Swapping side chains on a minibinder for a YncE family protein

The surface this binder covers is built mostly from strands at the two ends of the target chain, a YncE family protein from Bacilli, or possibly one domain of it. It offers backbone edges for strand pairing and hydrophobic patches bordered by lysine and arginine. The starting design, a 63-residue minibinder, paired its own strands with both ends.

Target sequence: MYSVKGTIGTGKGPHGIRISNDDLAFVANMNADTVSVLDVENMKEIKKIQVGNAPVQTAVTSNGEKLLVSLSETDELAIVDLATEAITKLPVGTTPIQMFIQSDDQFAYVANQGNREKPGNTVSRIDLESNEVSAIIKVGNGAHGVVVEKADKFVYVTNMFDNTVSVIDTATNSEVKVIKVGENPNGVTFKN

Starting binder: MELLDINKFMKEPMKPVEDDDEDLGLEGLYVWNTEPYGDLEVDISDDNSTVLAIYKGRVIVYR

Co-folded model of the target and the binder:
């Protein structure tokens, strides 16, 4: 059971949020071109990082070294070195939304959603050592939610426009199963 | 001043992902659709000790 601890102020137009292992939260401020770094224990914003136009979602490596930010309007992923705030921007597929970093921090998976008129149907795999796209993985239409299981063997991606989940085998970077689910799935997670 | 009932959200709208193939690692995997809740984003810490939400333009912390 969860109880409200409180609220924290951020930048304009907060959209995506992700908590790190160090009790930090990273909020994409879509209307301010920044990511807010929040101290969850002390319930305050500790800084803002300039990241690029209209950020939508964030992810952070388990070692706390890199922040990934989807820039959905420009079809890019921003990778921020958190020690220096230096930014590398990578082209990915259309309308990148959610992403997930596997447990060993070696790869991240970015869902390229597109829209209903021109659906995206790929996941970009990002090599976090080189800061490069290392694979483009075919999935269903409207790729949105992404999670990686704890052994880093499978990635699960919601296909929001197809009402399915893709199972990706990380050894082959290929979809090995498509599973029917309910309507418009936009989130996926492990839950105990 | 509408309060998000996070405990209800994490129980009712989440649906298990199931398949007969036991080798797909699906145990404990859930999907959901946030559309009925409007402008809602949710994240759950790896140890499930903390839930963060963005709801109606505010960042809310649950523990």
């Amino acid at each position: 059971m969860y109880s409200v601890k409180g609220t924290i102020g951020t930048g304009k137009g907060p959209h995506g949020i992700r908590i790190s292992n160090d009790d930090l939260a990273f909020v994409a401020n879509m209307n301010a071109d920044t990511v807010s770094v929040l101290d969850v224990e002390n319930m305050k914003e500790i800084k803002k990082i300039q990241v690029g136009n209209a950020p939508v979602q964030t992810a952070v490596t388990s070692n706390g070294e890199k922040l990934l930010v989807s820039l959905s309007e420009t079809d890019e992923l921003a990778i921020v070195d958190l020690a220096t705030e230096a930014i590398t921007k990578l082209p990915v597929g259309t309308t990148p939304i959610q992403m997930f970093i596997q447990s060993d921090d070696q790869f991240a998976y970015v869902a390229n959603q597109g829209n209903r008129e021109k659906p995206g149907n790929t996941v970009s795999r990002i090599d976090l050592e080189s800061n490069e796209v290392s694979a483009i993985i075919k999935v269903g239409n409207g790729a949105h939610g992404v999670v990686v299981e704890k052994a880093d063997k499978f990635v699960y991606v919601t296909n929001m426009f197809d009402n399915t989940v893709s199972v990706i085998d990380t050894a082959t970077n290929s979809e090995v199963k498509v599973i029917k689910v309910g309507e418009n799935p936009n989130g996926v997670t492990f839950k105990n | 001043m509408e309060l998000l009932d996070i405990n209800k959200f994490m129980k009712e709208p989440m649906k298990p992902v199931e398949d007969d193939d036991e080798d797909l690692g699906l145990e404990g995997l859930y999907v959901w659709n946030t559309e009925p809740y409007g402008d809602l984003e949710v994240d759950i810490s790896d140890d499930n000790s903390t839930v963060l939400a963005i709801y109606k333009g505010r960042v809310i912390v649950y523990r």

All structures and binding outcomes here were computed, and none was measured. Each variant was compared with its parent, the best design up to that point.

1. K15I replaced a lysine in the binder's first strand that had no lasting contact with the target. Predicted affinity was about unchanged, and the starting design remained the parent. The isoleucine only grazed target G182, probably burying too little surface to matter.

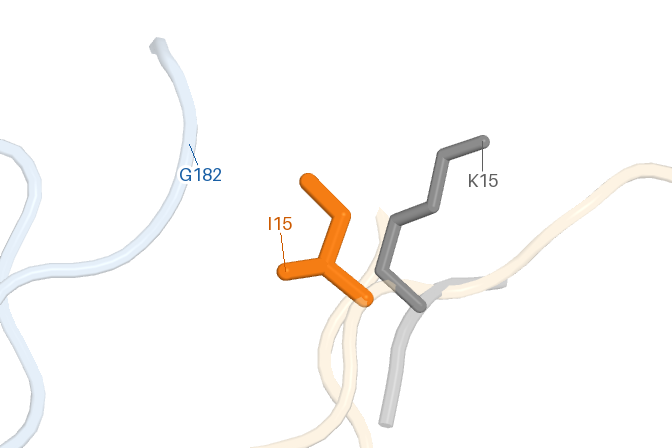
K15I near target G182, with the old side chain in gray, the new one in orange and the target in blue. These views use one predicted model apiece and draw its polar contacts as dashes; a bond that most other predictions lack is treated as absent in the text.

2. D23Y + W32F changed a loop aspartate that brushed target F154 and a second-strand tryptophan that lay against target G187, V188 and T189. The variant scored level with the parent and was set aside. Both new residues kept the old contacts, including position 32's backbone hydrogen bonds to target N186 and G187, suggesting that a smaller ring can serve there.

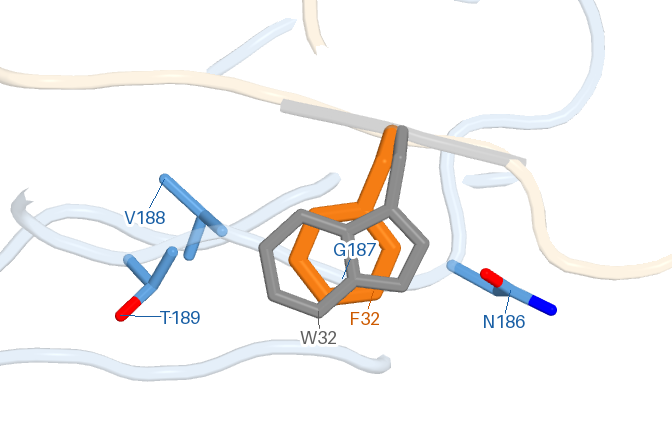
W32F beside target N186, G187, V188 and T189.

3. L29I reshaped a second-strand leucine nestled against target Y156, V188 and F190. There was no clear predicted gain or loss, so the leucine stayed. Isoleucine lost V188 but still reached both aromatic residues, which apparently sufficed.

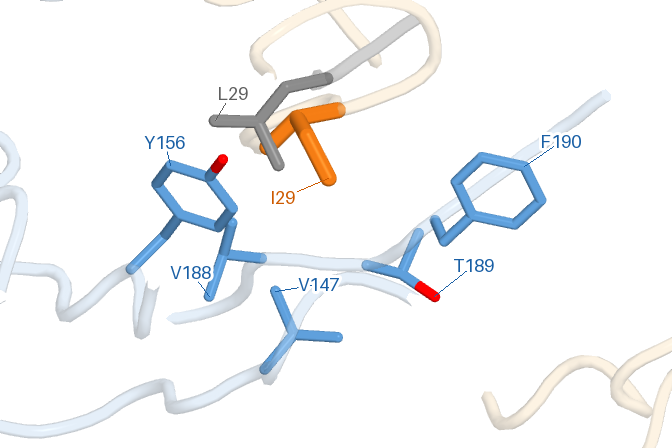
L29I among target V147, Y156, V188, T189 and F190.

4. L4F enlarged a loop residue near the binder's N terminus that made no consistent target contact. This variant scored above the parent and took its place. The phenylalanine found no steady partner either. Elsewhere, binder E35 met target M160 and binder N48 gained a hydrogen bond to the backbone of target N192, while binder M10 lost its bond to target K191. These indirect shifts do not clearly explain the gain.

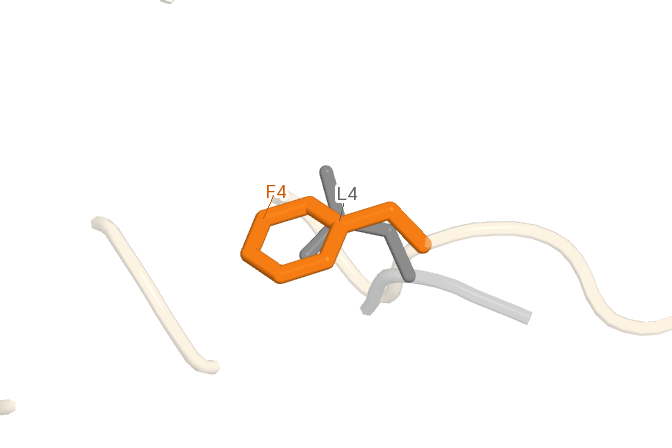
L4F, with no target residue near enough to draw.

5. D43F removed a third-strand aspartate that touched target I17, formed a salt bridge with R18 and hydrogen-bonded to the backbone of I19. Predicted affinity increased, and the swap was carried forward. The phenylalanine gave up those polar bonds and rested against target R18 and I19. A flat ring can cover both arginine and isoleucine side chains, and may have gained more than a carboxylate that had to shed water to make its bonds.

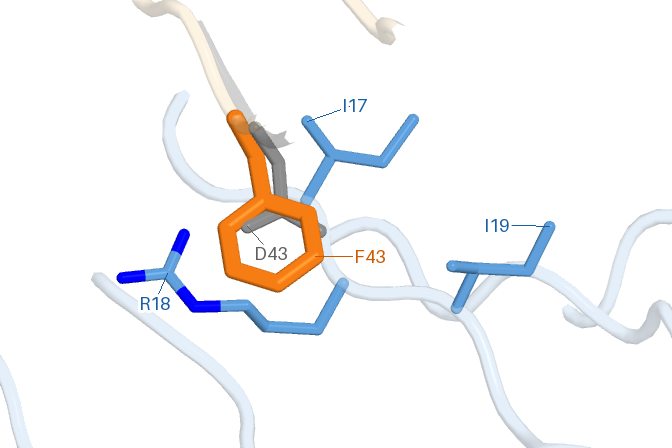
D43F next to target I17, R18 and I19.

6. V31I lengthened a second-strand valine that sat against target V181 and V188. The variant was expected to bind about as well as the parent and was not kept. Isoleucine touched the same residues, so the extra carbon seemed to fit without adding anything useful.

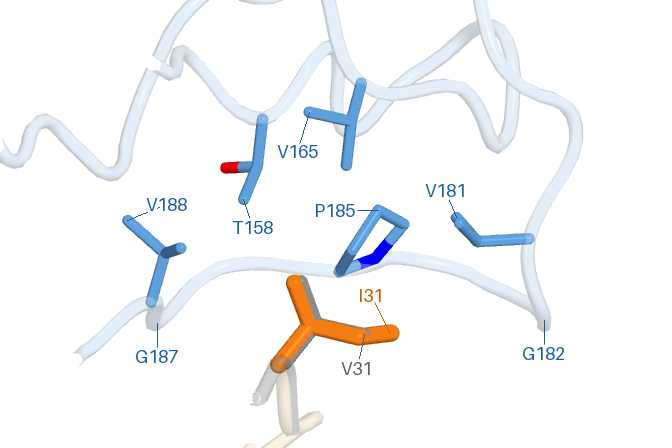
V31I with nearby target residues, including V181, P185 and V188.

7. W32Y + I54V altered the tryptophan lying along target G187 to T189 and a fourth-strand isoleucine covering target P14 to I17. The pair brought a predicted gain and became part of the parent. Tyrosine preserved the tryptophan's contacts, and valine lost only target G16. Binder M10 regained its hydrogen bond to target K191 and binder M14 reached target T189, though binder E35 lost its bond to target N184. Smaller side chains may have let the binder settle better, but neither swap can be credited alone.

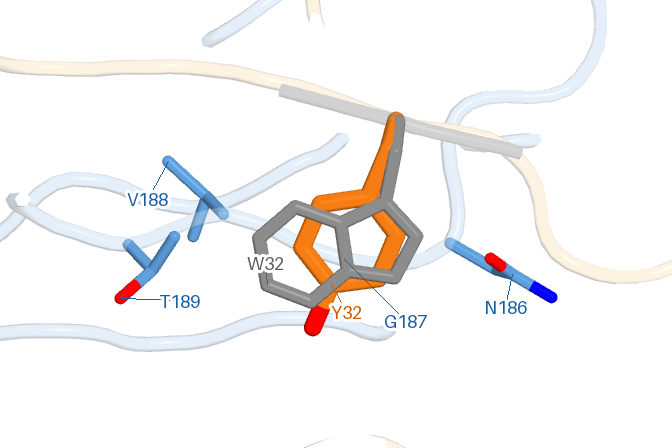
W32Y alongside target N186, G187, V188 and T189.

8. N33F put a ring in place of a loop asparagine that leaned on target N184. Predicted affinity decreased, and the parent stood. The phenylalanine spread across target G182 to P185, but neighboring binder T34 lost its backbone hydrogen bond to target N186, and binder E35 left target M160. Accommodating the ring may have disturbed the loop more than the added contact was worth.

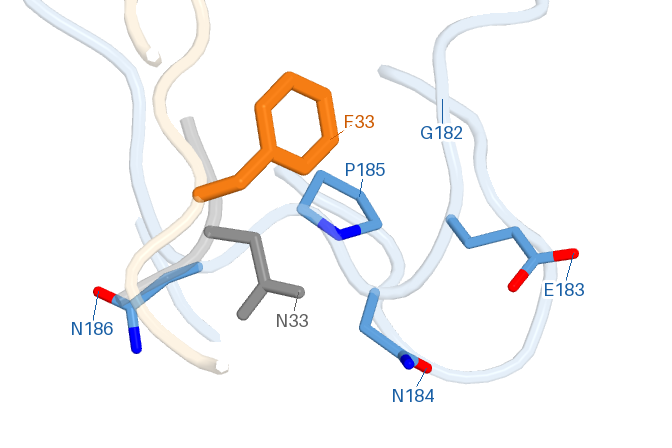
N33F by the target stretch from G182 to N186.

9. F43E placed an acid where the binder's ring rested on target R18 and I19. The variant scored below the parent and was dropped. Glutamate restored the salt bridge to R18 and the hydrogen bond to the I19 backbone, much like the original aspartate. Those bonds again appeared to be worth less than aromatic packing.

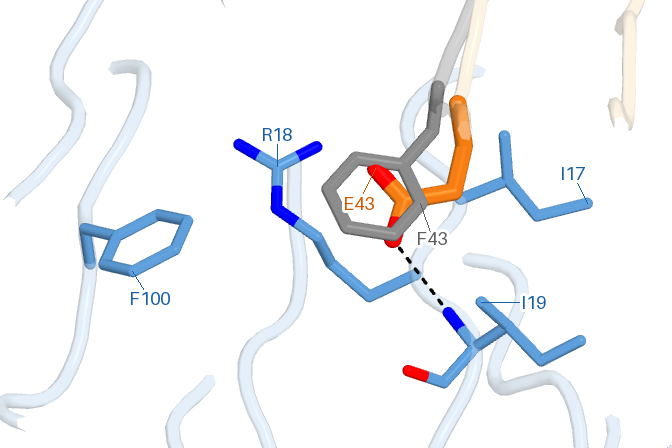
F43E with target I17, R18, I19 and F100.

10. G25L added a side chain to a loop glycine whose backbone hydrogen-bonded to target Y156. Predicted affinity held roughly steady, so glycine remained. Leucine kept the bond and reached target E149 and F154, while binder D19 lost its packing against target K177. The new contacts may have been too peripheral to count, or offset by that loss.

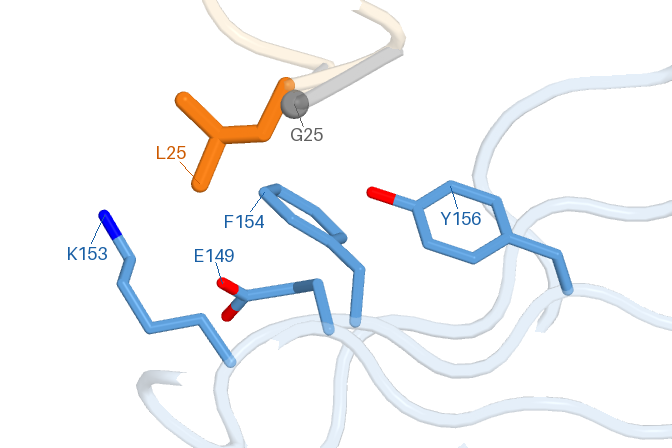
G25L near target E149, K153, F154 and Y156.

11. F43L exchanged the ring against target R18 and I19 for a branched hydrophobic side chain. The result was expected to be a weaker binder, and phenylalanine stayed. Leucine touched target I17 as well as R18 and I19, but hydrogen bonds from binder M10 to target K191 and from binder N48 to the side chain of target N192 disappeared. Hydrophobicity alone seemed insufficient, pointing to the ring's size or flat face.

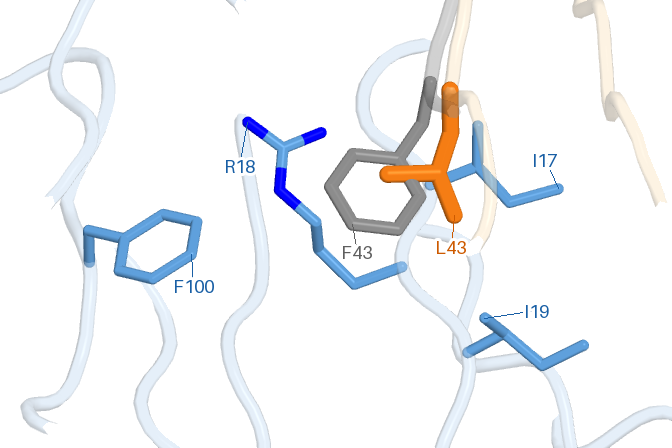
F43L with target I17, R18, I19 and F100.

12. G25L + R58K changed the glycine bonded to target Y156 together with a fifth-strand arginine that skimmed target T7. The variant scored about even with the parent, which was retained. Leucine again met target E149 and F154. The lysine made no lasting contact, while binder I60 picked up target T7. Since G25L alone had been neutral, the arginine probably contributed little that lysine could not.

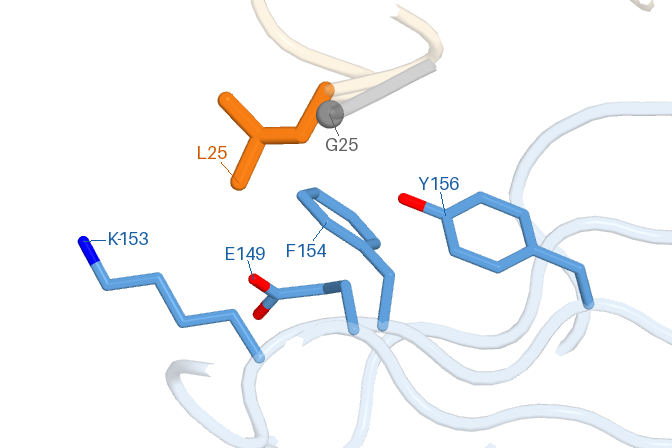
G25L, from the paired swap, beside target E149, K153, F154 and Y156.

13. G25E gave the same loop glycine, with its backbone bond to target Y156, an acidic side chain. The swap was expected neither to help nor to hurt, and was left out. Glutamate touched target F154 and preserved the bond, suggesting that this position works mainly through its backbone.

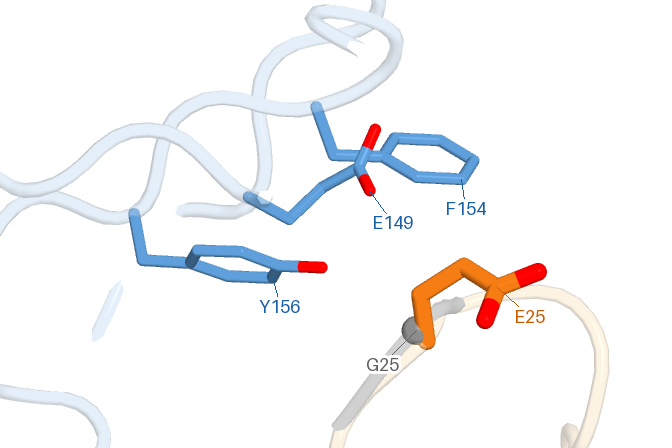
G25E near target E149, F154 and Y156.

14. F43E + N48D replaced the ring on target R18 and I19 and a loop asparagine hydrogen-bonded to target Y2 and N192. The outcome was a predicted loss, leaving the parent in place. Aspartate kept the asparagine's bonds and added packing against N192, while glutamate again formed the salt bridge with R18. Losing the ring was the likely cause, since F43E had also scored lower alone.

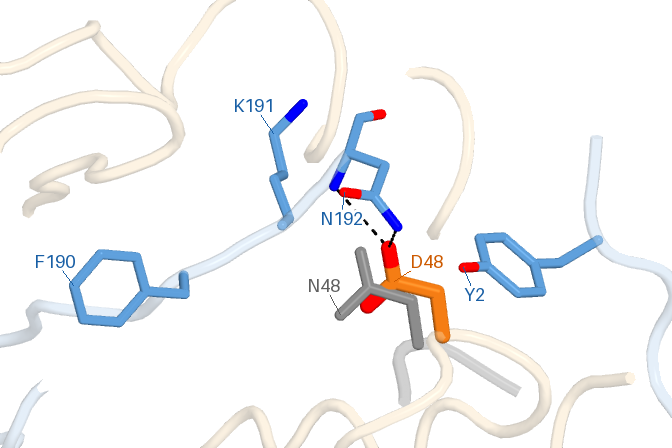
N48D among target Y2, F190, K191 and N192.

15. L3K + F43E put charges at a loop leucine touching target V4 and at the ring covering target R18 and I19. The combination was expected to hurt binding and was discarded. Lysine lost hold of V4, and glutamate made the same polar bonds as before. The missing ring could account for the result, so the effect of L3K itself remained uncertain.

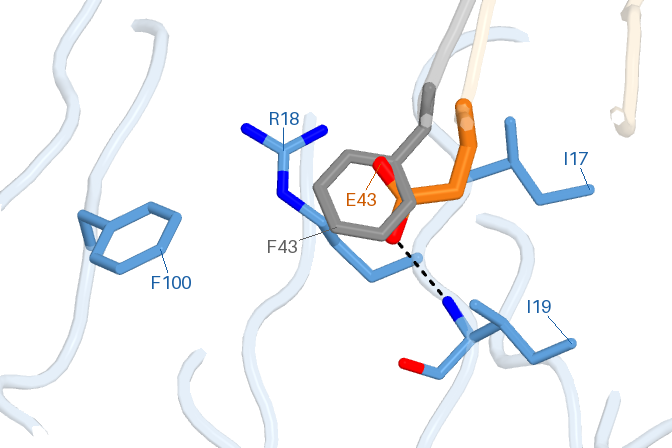
F43E, from the paired swap, beside target I17, R18, I19 and F100.

The best design overall was variant 7, carrying L4F + W32Y + D43F + I54V. It was expected to be a far stronger binder than the starting design, and its interface was modelled with confidence.

Final binder: MELFDINKFMKEPMKPVEDDDEDLGLEGLYVYNTEPYGDLEVFISDDNSTVLAVYKGRVIVYR

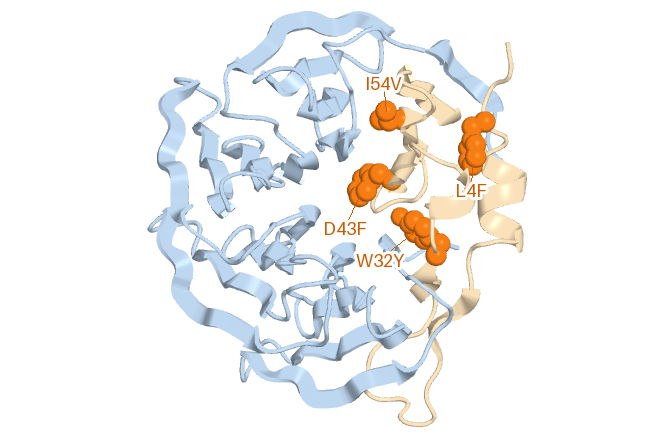
The final complex, with the target in pale blue, the binder in pale orange and the side chains changed from the start as orange spheres.

For this target, the predictions favor a binder that pairs backbone with both ends of the chain. Binder G28, Y30 and Y32 bonded along target N186 to K191, while binder V59, V61 and R63 bonded along target S3 to I8. Hydrophobic side chains filled in around these strands: binder L26 and L29 on target Y156, binder V31 on target V181, and binder L52, V54 and V59 around target I17.

The clearest side-chain preference was for phenylalanine at binder position 43, against target R18 and I19, where aspartate, glutamate and leucine all scored lower. The predictions also favor phenylalanine at binder position 4, for unclear reasons, and tyrosine at 32 together with valine at 54. Binder positions 29 and 31 accepted similar aliphatic residues, and 15 and 25 tolerated larger changes without benefit. The choices to avoid were a bulky ring at binder position 33 and an acid at 43, however attractive its salt bridge looked.